Nanobody design against a Campylobacter integrase DNA-binding domain

The nanobody covers one face of a helix and the neighbouring loops on an integrase DNA-binding domain-containing protein from Campylobacter. The helix exposes isoleucine and leucine side chains bordered by polar groups, while the loops add charged residues. All structures and effects on binding described here come from computer prediction, and none is a laboratory measurement.

Target sequence: MSNIAKTFLQDRDIKKLIPKERQHKRAVGNPKELYIFVNPKGTKTFSLKYKPSTYDKEQYIKIGQWRENIFTTQIARQKAIQILIEINNGKDIHTLRDEKR

Starting nanobody: EVQLVESGGGLVRAGGSLRLSCAASLRSPGVSIKAMGWFRQDPGKEREFVAAISEDGGYTSYPDSVKGRFTISKDNARNAVYLQMNNLKPEDTAVYYCAVVLSSRRSPHSYGYWGQGTQVTVSS

Structure prediction before any mutation:
Amino acid sequence: MSNIAKTFLQDRDIKKLIPKERQHKRAVGNPKELYIFVNPKGTKTFSLKYKPSTYDKEQYIKIGQWRENIFTTQIARQKAIQILIEINNGKDIHTLRDEKR
Amino acid sequence: EVQLVESGGGLVRAGGSLRLSCAASLRSPGVSIKAMGWFRQDPGKEREFVAAISEDGGYTSYPDSVKGRFTISKDNARNAVYLQMNNLKPEDTAVYYCAVVLSSRRSPHSYGYWGQGTQVTVSS
């Protein structure tokens, strides 16, 4: 069965992600820059991929660890849109990372 | 690129309401709006994030200072975003800027744009 135009992951899809010998990532979608990183020990962390016009290299900004019913895809998407608009409108990446601590 | 047209600012007494509007006109084919939002700025300070809404309108974000009082919404047919501001306080006095994030088929980068701003003044 083909992917129906979107690769939006939901919490049920995040729950099913299985750790591998090495860290791996999957696109969460909406926004398209939202990813989930799965560590070998089983932790799953949302991050935002970014490459604004002021930077040459693709980088990731950590958003938070997925926790069922606590730190959900909805929360990650809400935080992702704020970060996306801030970094593209002049906010420095180090300031954003400090604020997320 | 994009033209942003802001409106709805003005003078209001504390406790009052205002609705800001921002319409985005895309000037080039192959450009899409990935996010829209509002920032505000007092003289001499950095711009403060106020609200954002996702491309599809399904996700919003607000800082604690306005949560519960301000609501961002979107009209996808008009590429317009609105900020409903209720229970306004003197601390909300600022120039409010519409902001957008655009992407293009021709570039892997995203680009941010600002409007010219609209003054909101909340008197005691």
């Amino acid at each position: 069965m083909s992917n129906i135009a979107k690769t939006f992951l939901q919490d049920r899809d995040i729950k099913k992600l299985i750790p591998k010998e090495r860290q791996h990532k999957r696109a969460v979608g909406n926004p398209k820059e939202l990813y989930i990183f799965v560590n070998p020990k089983g932790t799953k962390t949302f991050s935002l991929k970014y490459k604004p016009s002021t930077y040459d290299k693709e980088q990731y900004i950590k958003i938070g660890q997925w926790r069922e019913n606590i730190f959900t895809t909805q929360i990650a998407r809400q935080k992702a849109i704020q970060i996306l608009i801030e970094i593209n409108n002049g906010k420095d990446i180090h300031t954003l990372r400090d604020e997320k601590r | 690129e994009v033209q942003l047209v802001e409106s709805g600012g003005g003078l209001v007494r504390a406790g009052g309401s205002l609705r800001l509007s921002c319409a985005a006109s895309l000037r080039s084919p192959g450009v899409s709006i990935k996010a829209m939002g509002w920032f505000r700025q007092d003289p001499g300070k950095e711009r403060e994030f106020v609200a954002a809404i996702s491309e599809d309108g399904g996700y919003t974000s607000y800082p604690d200072s306005v949560k519960g009082r301000f609501t961002i919404s979107k009209d996808n047919a008009r590429n317009a975003v609105y900020l409903q501001m209720n229970n306004l306080k003197p601390e909300d006095t600022a120039v409010y800027y519409c902001a957008v994030v655009l992407s293009s088929r021709r570039s892997p980068h995203s680009y941010g744009y600002w409007g010219q701003g609209t003054q909101v003044t909340v008197s005691s």

Numbering runs sequentially along each chain, with no antibody scheme applied. The target's helix presents Ile81, Leu84 and Ile85, flanked by Arg77, Gln78, Gln82, Glu86, Asn88 and Asn89, and a nearby loop runs from Asn30 to Glu33. The nanobody meets this surface with its CDR loops and with framework residues Phe39, Phe49 and Trp114. Every edit is to the nanobody, and each step is made on and compared with the best design so far.

Step 1. S54T, A99L and G112T enlarge small residues. Ser54 in CDR2 rests on the target's Ile81, while in CDR3 Ala99 rests on target Ile85 and Gly112 forms a backbone-to-backbone hydrogen bond with target Asn88. Predicted affinity is much lower, and the variant cannot be placed reliably on the target. Crowding is plausible, but no single edit can be blamed.

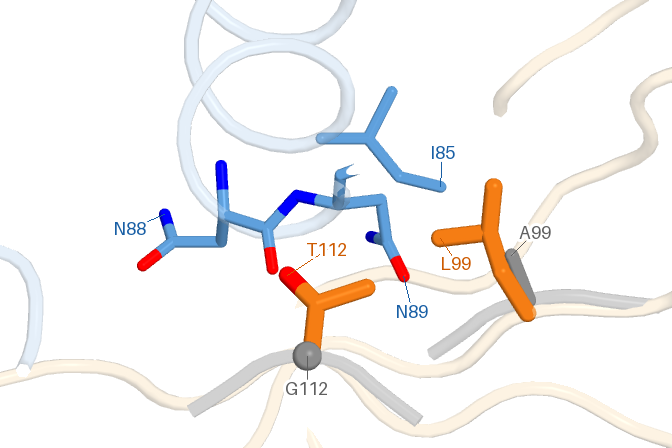
G112T and A99L laid onto the earlier design's pose, with old side chains gray, new ones orange and target residues Ile85, Asn88 and Asn89 blue. Here and below, any dashes link polar atoms that lie close in one sampled model; some don't hold up in repeat predictions, and the text doesn't count them.

Step 2. S54A and S61G remove hydroxyls from CDR2, and Y111R adds a charge to CDR3. Ser54 lies against target Ile81, Ser61 hydrogen-bonds to target Gln82, and Tyr111 grazes target Asn88. The set is predicted to be harmful. Ala54 and Arg111 keep the old contacts and the nanobody's Lys34 gains one with target Leu84, but Gly61 merely brushes target Gln78. The lost hydrogen bond may be the cost.

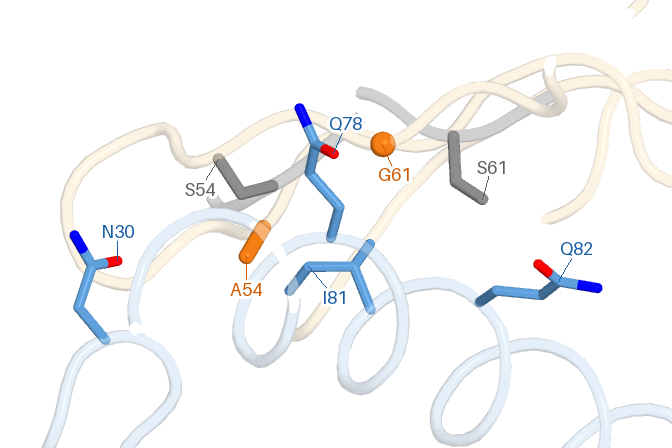
S61G and S54A near target Asn30, Gln78, Ile81 and Gln82.

Step 3. S54F, S61L and G112H put bulky groups where the old residues meet the target's Ile81, Gln82 and Asn88, respectively. Predicted affinity is far lower. No dependable binding arrangement emerges, and any of these side chains might be too large for its place.

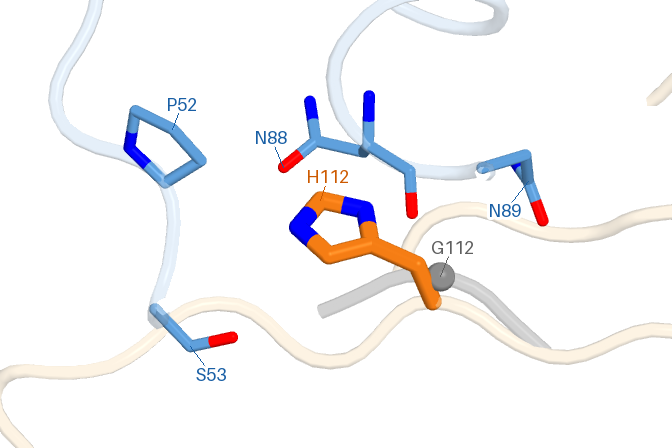
G112H laid onto the earlier pose, with target Pro52, Ser53, Asn88 and Asn89.

Step 4. G112A adds just a methyl group to the CDR3 residue whose backbone bonds to target Asn88. The edit is predicted to be very harmful, leaving the nanobody's placement uncertain. Glycine probably allows a close approach or a backbone shape that even alanine cannot match. This could also account for steps 1 and 3.

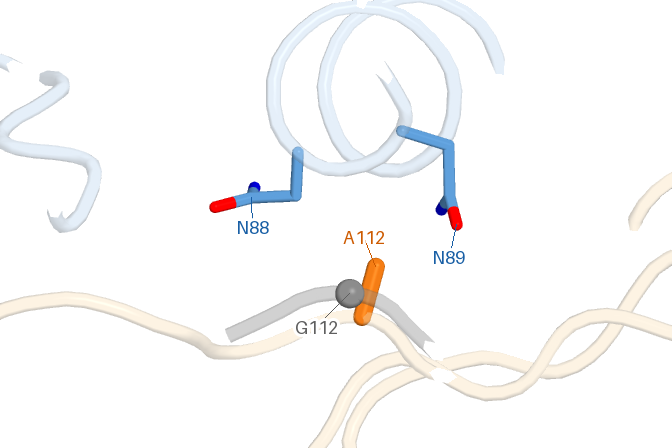
G112A laid onto the earlier pose, beside target Asn88 and Asn89.

Step 5. E55W in CDR2 and P108R in CDR3 replace residues with no lasting target contact, and Y111L replaces one that skims target Asn88. Predicted affinity is lower. Trp55 finds no partner, Leu111 stays peripheral, and Ser61 moves its hydrogen bond from target Gln82 to the backbone of target Gln78. Arg108 lands near target Lys51, so repulsion between positive charges may contribute.

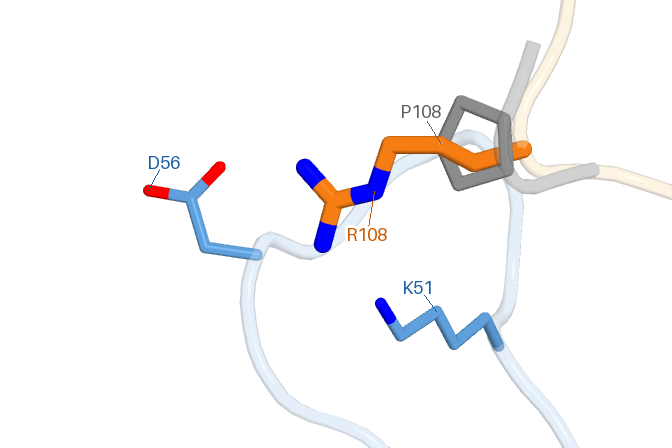
P108R with target Lys51 and Asp56.

Step 6. Y59W, S110R and G112Y come together. Tyr59 in CDR2 lies across the target's Gln74, Arg77 and Gln78, Ser110 in CDR3 lightly touches target Glu33 and Asn88, and Gly112 bonds to the Asn88 backbone. The combination is predicted to be strongly harmful and yields no trustworthy complex. Losing Gly112 could explain this alone, so little is learned about the other edits.

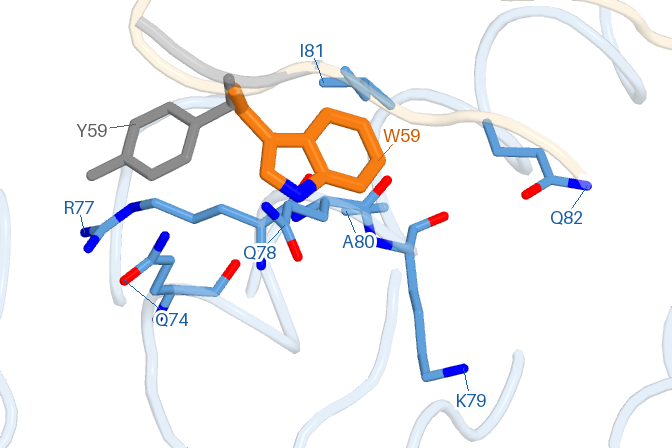
Y59W laid onto the earlier pose, with target Gln74 and the stretch from Arg77 to Gln82.

Step 7. Y59F removes the hydroxyl from the ring lying on target Gln74, Arg77 and Gln78. S110Q and Y113R replace CDR3 residues in faint contact with the target, Ser110 at Glu33 and Asn88, and Tyr113 at Asn89. The set is predicted to be harmless, with affinity about unchanged, and is not kept. Phe59 meets target Asn30 and Arg77, Gln110 hydrogen-bonds to Glu33, and the Arg113 backbone bonds to Asn89. The nanobody's His109 loses hold of target Lys51, so gains and losses may cancel.

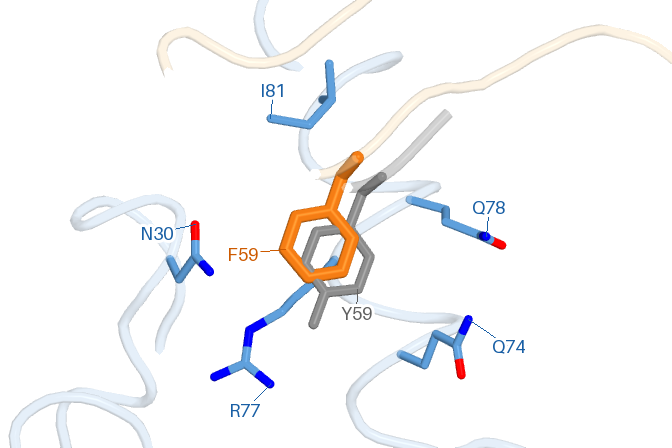
Y59F among target Asn30, Gln74, Arg77, Gln78 and Ile81.

Step 8. G112V places a branched side chain at the backbone contact with target Asn88. Predicted affinity is much lower, with no convincing fit to the target. As with alanine, the likely reading is that this position cannot accommodate a side chain.

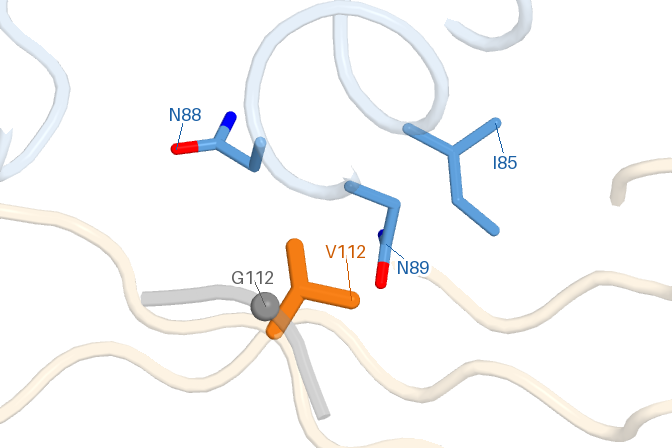
G112V laid onto the earlier pose, near target Ile85, Asn88 and Asn89.

Step 9. S61Y swaps the small CDR2 hydroxyl that bonds to target Gln82 for a phenol ring. The edit is predicted to be highly harmful, and the binding position becomes unclear. Tyrosine can also hydrogen-bond, but it is probably too long for a site so near the helix.

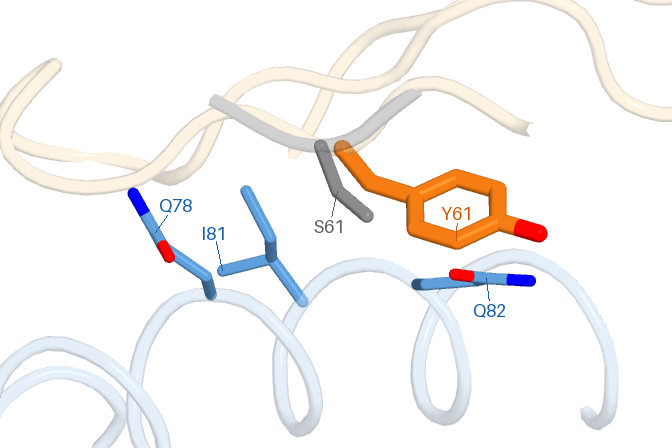
S61Y laid onto the earlier pose, with target Gln78, Ile81 and Gln82.

Step 10. Y59N puts a short amide in place of the ring covering target Gln74, Arg77 and Gln78. Predicted affinity is lower. Asn59 makes only glancing contact with the target's Asn30, Arg77, Gln78 and Ile81, and His109 no longer nestles against target Lys51. A small polar group seems to cover this patch too thinly.

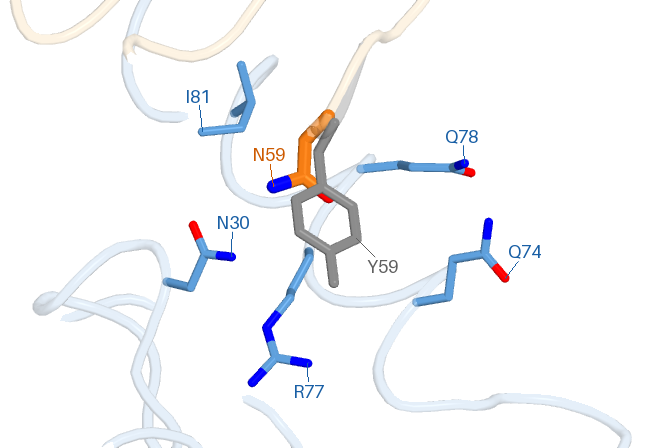
Y59N with target Asn30, Gln74, Arg77, Gln78 and Ile81.

Step 11. S61I exchanges the hydrogen-bonding partner of target Gln82 for a branched hydrocarbon. Predicted affinity is far lower, and no reliable placement is found. Together with the glycine, leucine and tyrosine variants, this suggests that position 61 needs both small size and a polar group.

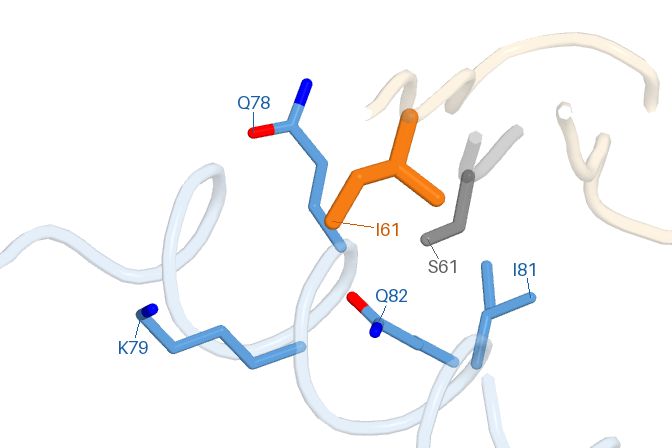
S61I laid onto the earlier pose, near target Gln78, Lys79, Ile81 and Gln82.

Step 12. A52Y enlarges a CDR2 methyl group that sits against target Ile81. The edit is predicted to be harmful. Tyr52 still touches Ile81 and reaches target Asn30 with a hydrogen bond, but the nanobody adopts a different pose. Making room for the ring apparently costs more than the new bond returns.

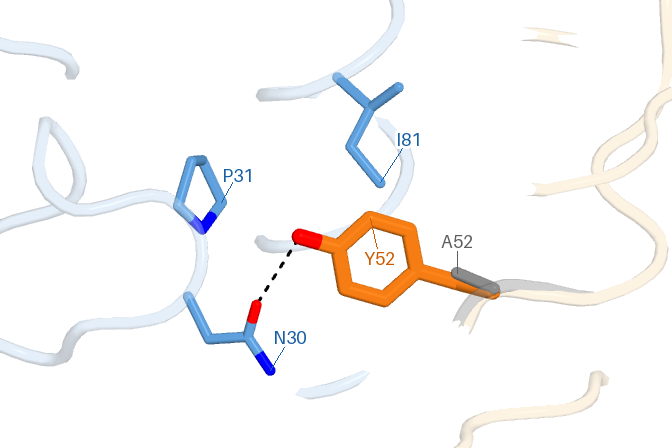
A52Y with the old binder laid onto the new pose, beside target Asn30, Pro31 and Ile81.

Step 13. S54R, V101T and P108K add polarity and positive charge. Ser54 touches target Ile81, Val101 in CDR3 sits against target Leu84, Ile85 and Asn88, and Pro108 has no consistent partner. The set is predicted to be very harmful, and the complex is poorly defined. A hydroxyl on the hydrophobic patch or extra charge near the target's lysines and arginines could be responsible, but these effects cannot be separated.

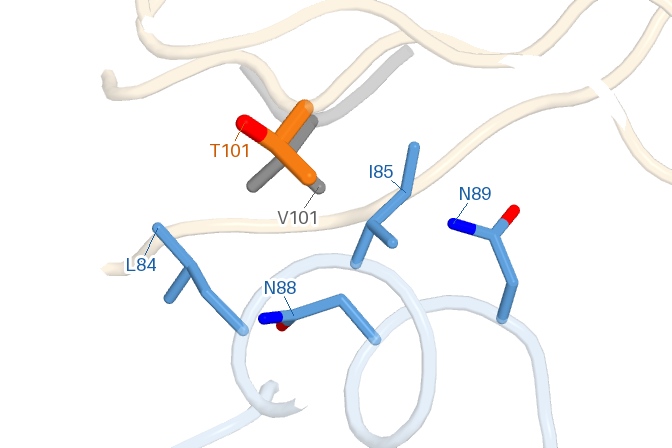
V101T laid onto the earlier pose, with target Leu84, Ile85, Asn88 and Asn89.

Step 14. I53T, G58S and Y59I all fall in CDR2. Ile53 grazes target Ile81, Gly58 makes no stable contact, and Tyr59 spans target Gln74, Arg77 and Gln78. Predicted affinity is higher, and this becomes the best design so far. Thr53 stays marginal, Ser58 hydrogen-bonds to target Asn30, and Ile59 fits against Arg77, Gln78 and Ile81. Ala52 gains target Ile85, while Ser61 trades target Gln82 for the Gln78 backbone, a switch also seen in step 5. Isoleucine may suit the edge of the hydrophobic patch, though the edits share the credit.

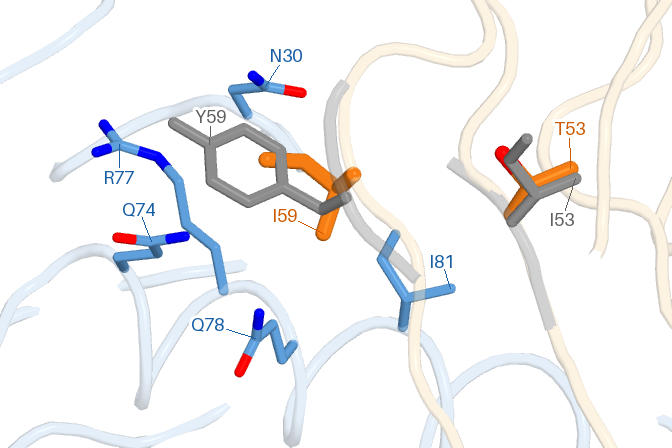
Y59I and I53T with target Asn30, Gln74, Arg77, Gln78 and Ile81.

Step 15. K34Y in CDR1 joins S103I and S110L in CDR3. Lys34 forms a salt bridge with target Glu33 but lies near the like charge of target Lys32. Ser103 has no regular partner, and Ser110 brushes target Asn88. The set is predicted to be helpful and is carried forward. Tyr34 hydrogen-bonds to Glu33 and the Lys32 backbone and leans on target Leu84, Leu110 covers Leu84 and Asn88, and Ile103 just reaches Lys32. Ser54 loosens from target Ile81, and His109 loses its bond to target Lys51. Relieving repulsion and burying Leu84 probably outweigh these losses.

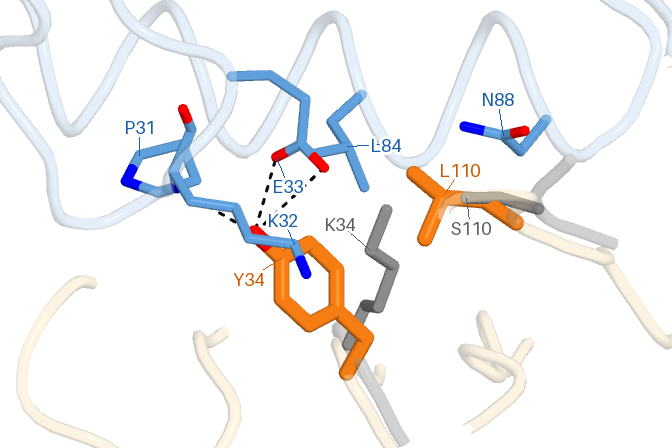
K34Y and S110L around target Pro31, Lys32, Glu33, Leu84 and Asn88.

Step 16. I59Y and I103S restore starting residues, and L110R introduces a charge. On the target, Ile59 contacts Asn30, Arg77, Gln78 and Ile81, Ile103 skims Lys32, and Leu110 covers Leu84 and Asn88. Predicted affinity is much lower. Tyr59 keeps only Asn30 and Arg77, Ser103 loses contact, and Arg110 gives up Leu84 while forming a salt bridge with target Glu33. Neither that bridge nor a new bond from His109 to the backbone of target Thr54 appears to repay the lost hydrophobic contact.

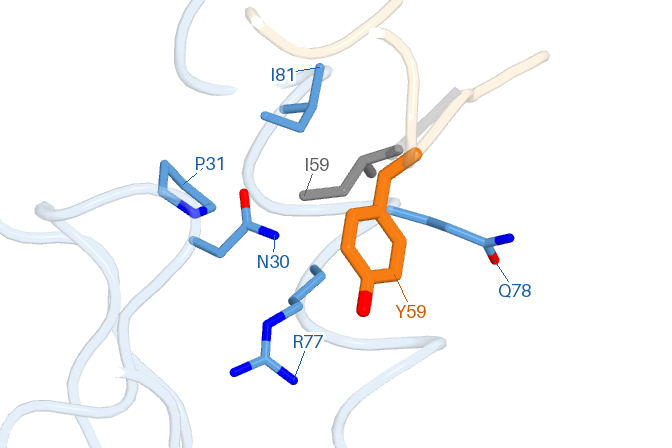
I59Y among target Asn30, Pro31, Arg77, Gln78 and Ile81.

Step 17. S54N lengthens a CDR2 residue that now only grazes target Ile81. Predicted affinity is higher, and the edit is kept. Asn54 settles against Ile81 and hydrogen-bonds to target Asn30, which Ile59 no longer presses against. The amide seems long enough to link the target's helix and loop. Threonine, alanine, phenylalanine and arginine appear here only alongside other edits, so their own effects remain unknown.

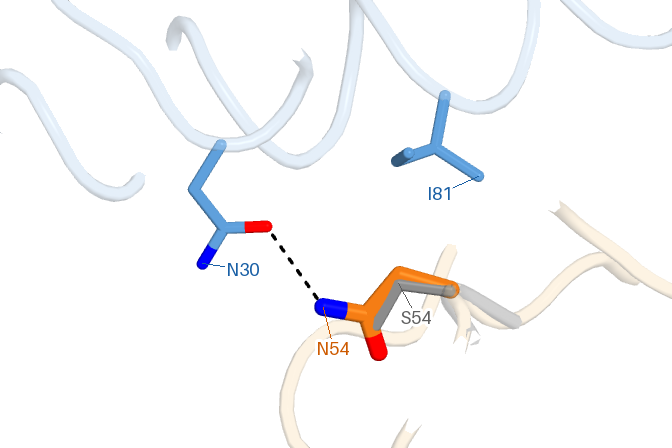
S54N with target Asn30 and Ile81.

Step 18. A35L in CDR1, T53I in CDR2 and P108R in CDR3 alter marginal positions. Ala35 lightly touches target Leu84, Thr53 lightly touches target Ile81, and Pro108 has no persistent contact. The set is predicted to be strongly harmful. Leu35 reaches Ile81, while Ile53 and Arg108 find no steady partner. The pose shifts, moving framework Phe39 and Phe49 along the helix and pulling Tyr34 off Leu84. The larger Leu35 may act as a wedge, although it is not tested alone.

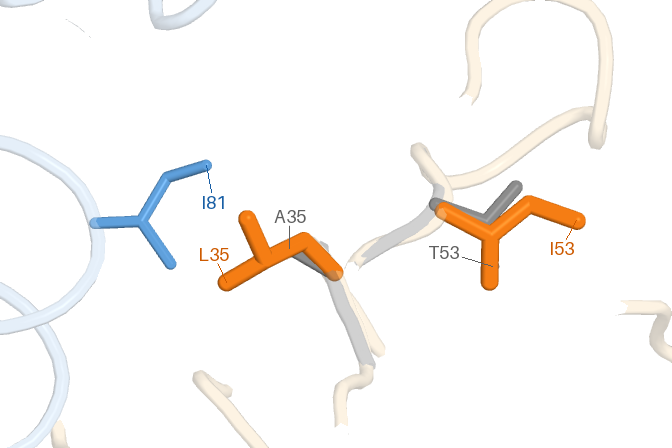
A35L and T53I near target Ile81, with the old binder laid onto the new pose.

The best design overall is the one from step 17, which carries K34Y, I53T, S54N, G58S, Y59I, S103I and S110L. Its predicted affinity is far higher than that of the starting nanobody, and its interface is modelled with confidence.

Final nanobody: EVQLVESGGGLVRAGGSLRLSCAASLRSPGVSIYAMGWFRQDPGKEREFVAATNEDGSITSYPDSVKGRFTISKDNARNAVYLQMNNLKPEDTAVYYCAVVLISRRSPHLYGYWGQGTQVTVSS

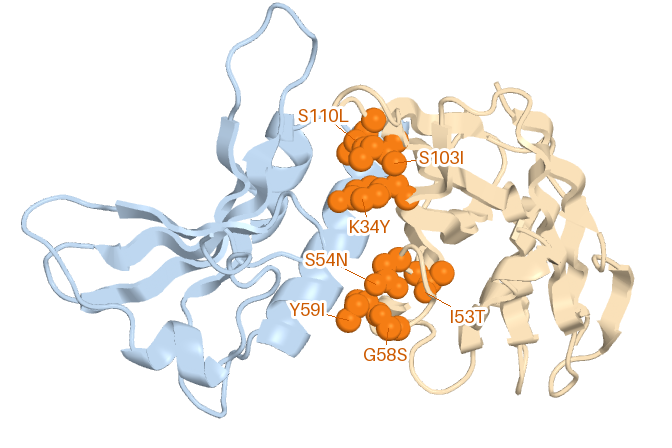
The whole final complex, with the target pale blue, the nanobody pale orange and side chains that differ from the start as orange spheres.

The predictions favor close hydrophobic cover of the target's Ile81, Leu84 and Ile85. The nanobody supplies this with small Ala52 and Ala99, aliphatic Ile59, Val101 and Leu110, and framework Phe39 and Phe49, while Trp114 rests on target Asn89. Around that core, they favor neutral hydrogen-bonding side chains of suitable reach: Tyr34 for target Lys32 and Glu33, Asn54 for target Asn30, Ser61 for the backbone of target Gln78, and His109 for target Thr54. Of the retained edits, only S54N is shown to help the prediction on its own.

The predictions argue most clearly against replacing the nanobody's Gly112 or putting bulk at position 61. They also disfavor a large ring at 52 and a short polar residue at 59. Added positive charge never accompanies a predicted gain, although it is always tested with other edits. New hydrogen bonds and salt bridges appear worthwhile when they preserve the nanobody's pose and its cover of the helix.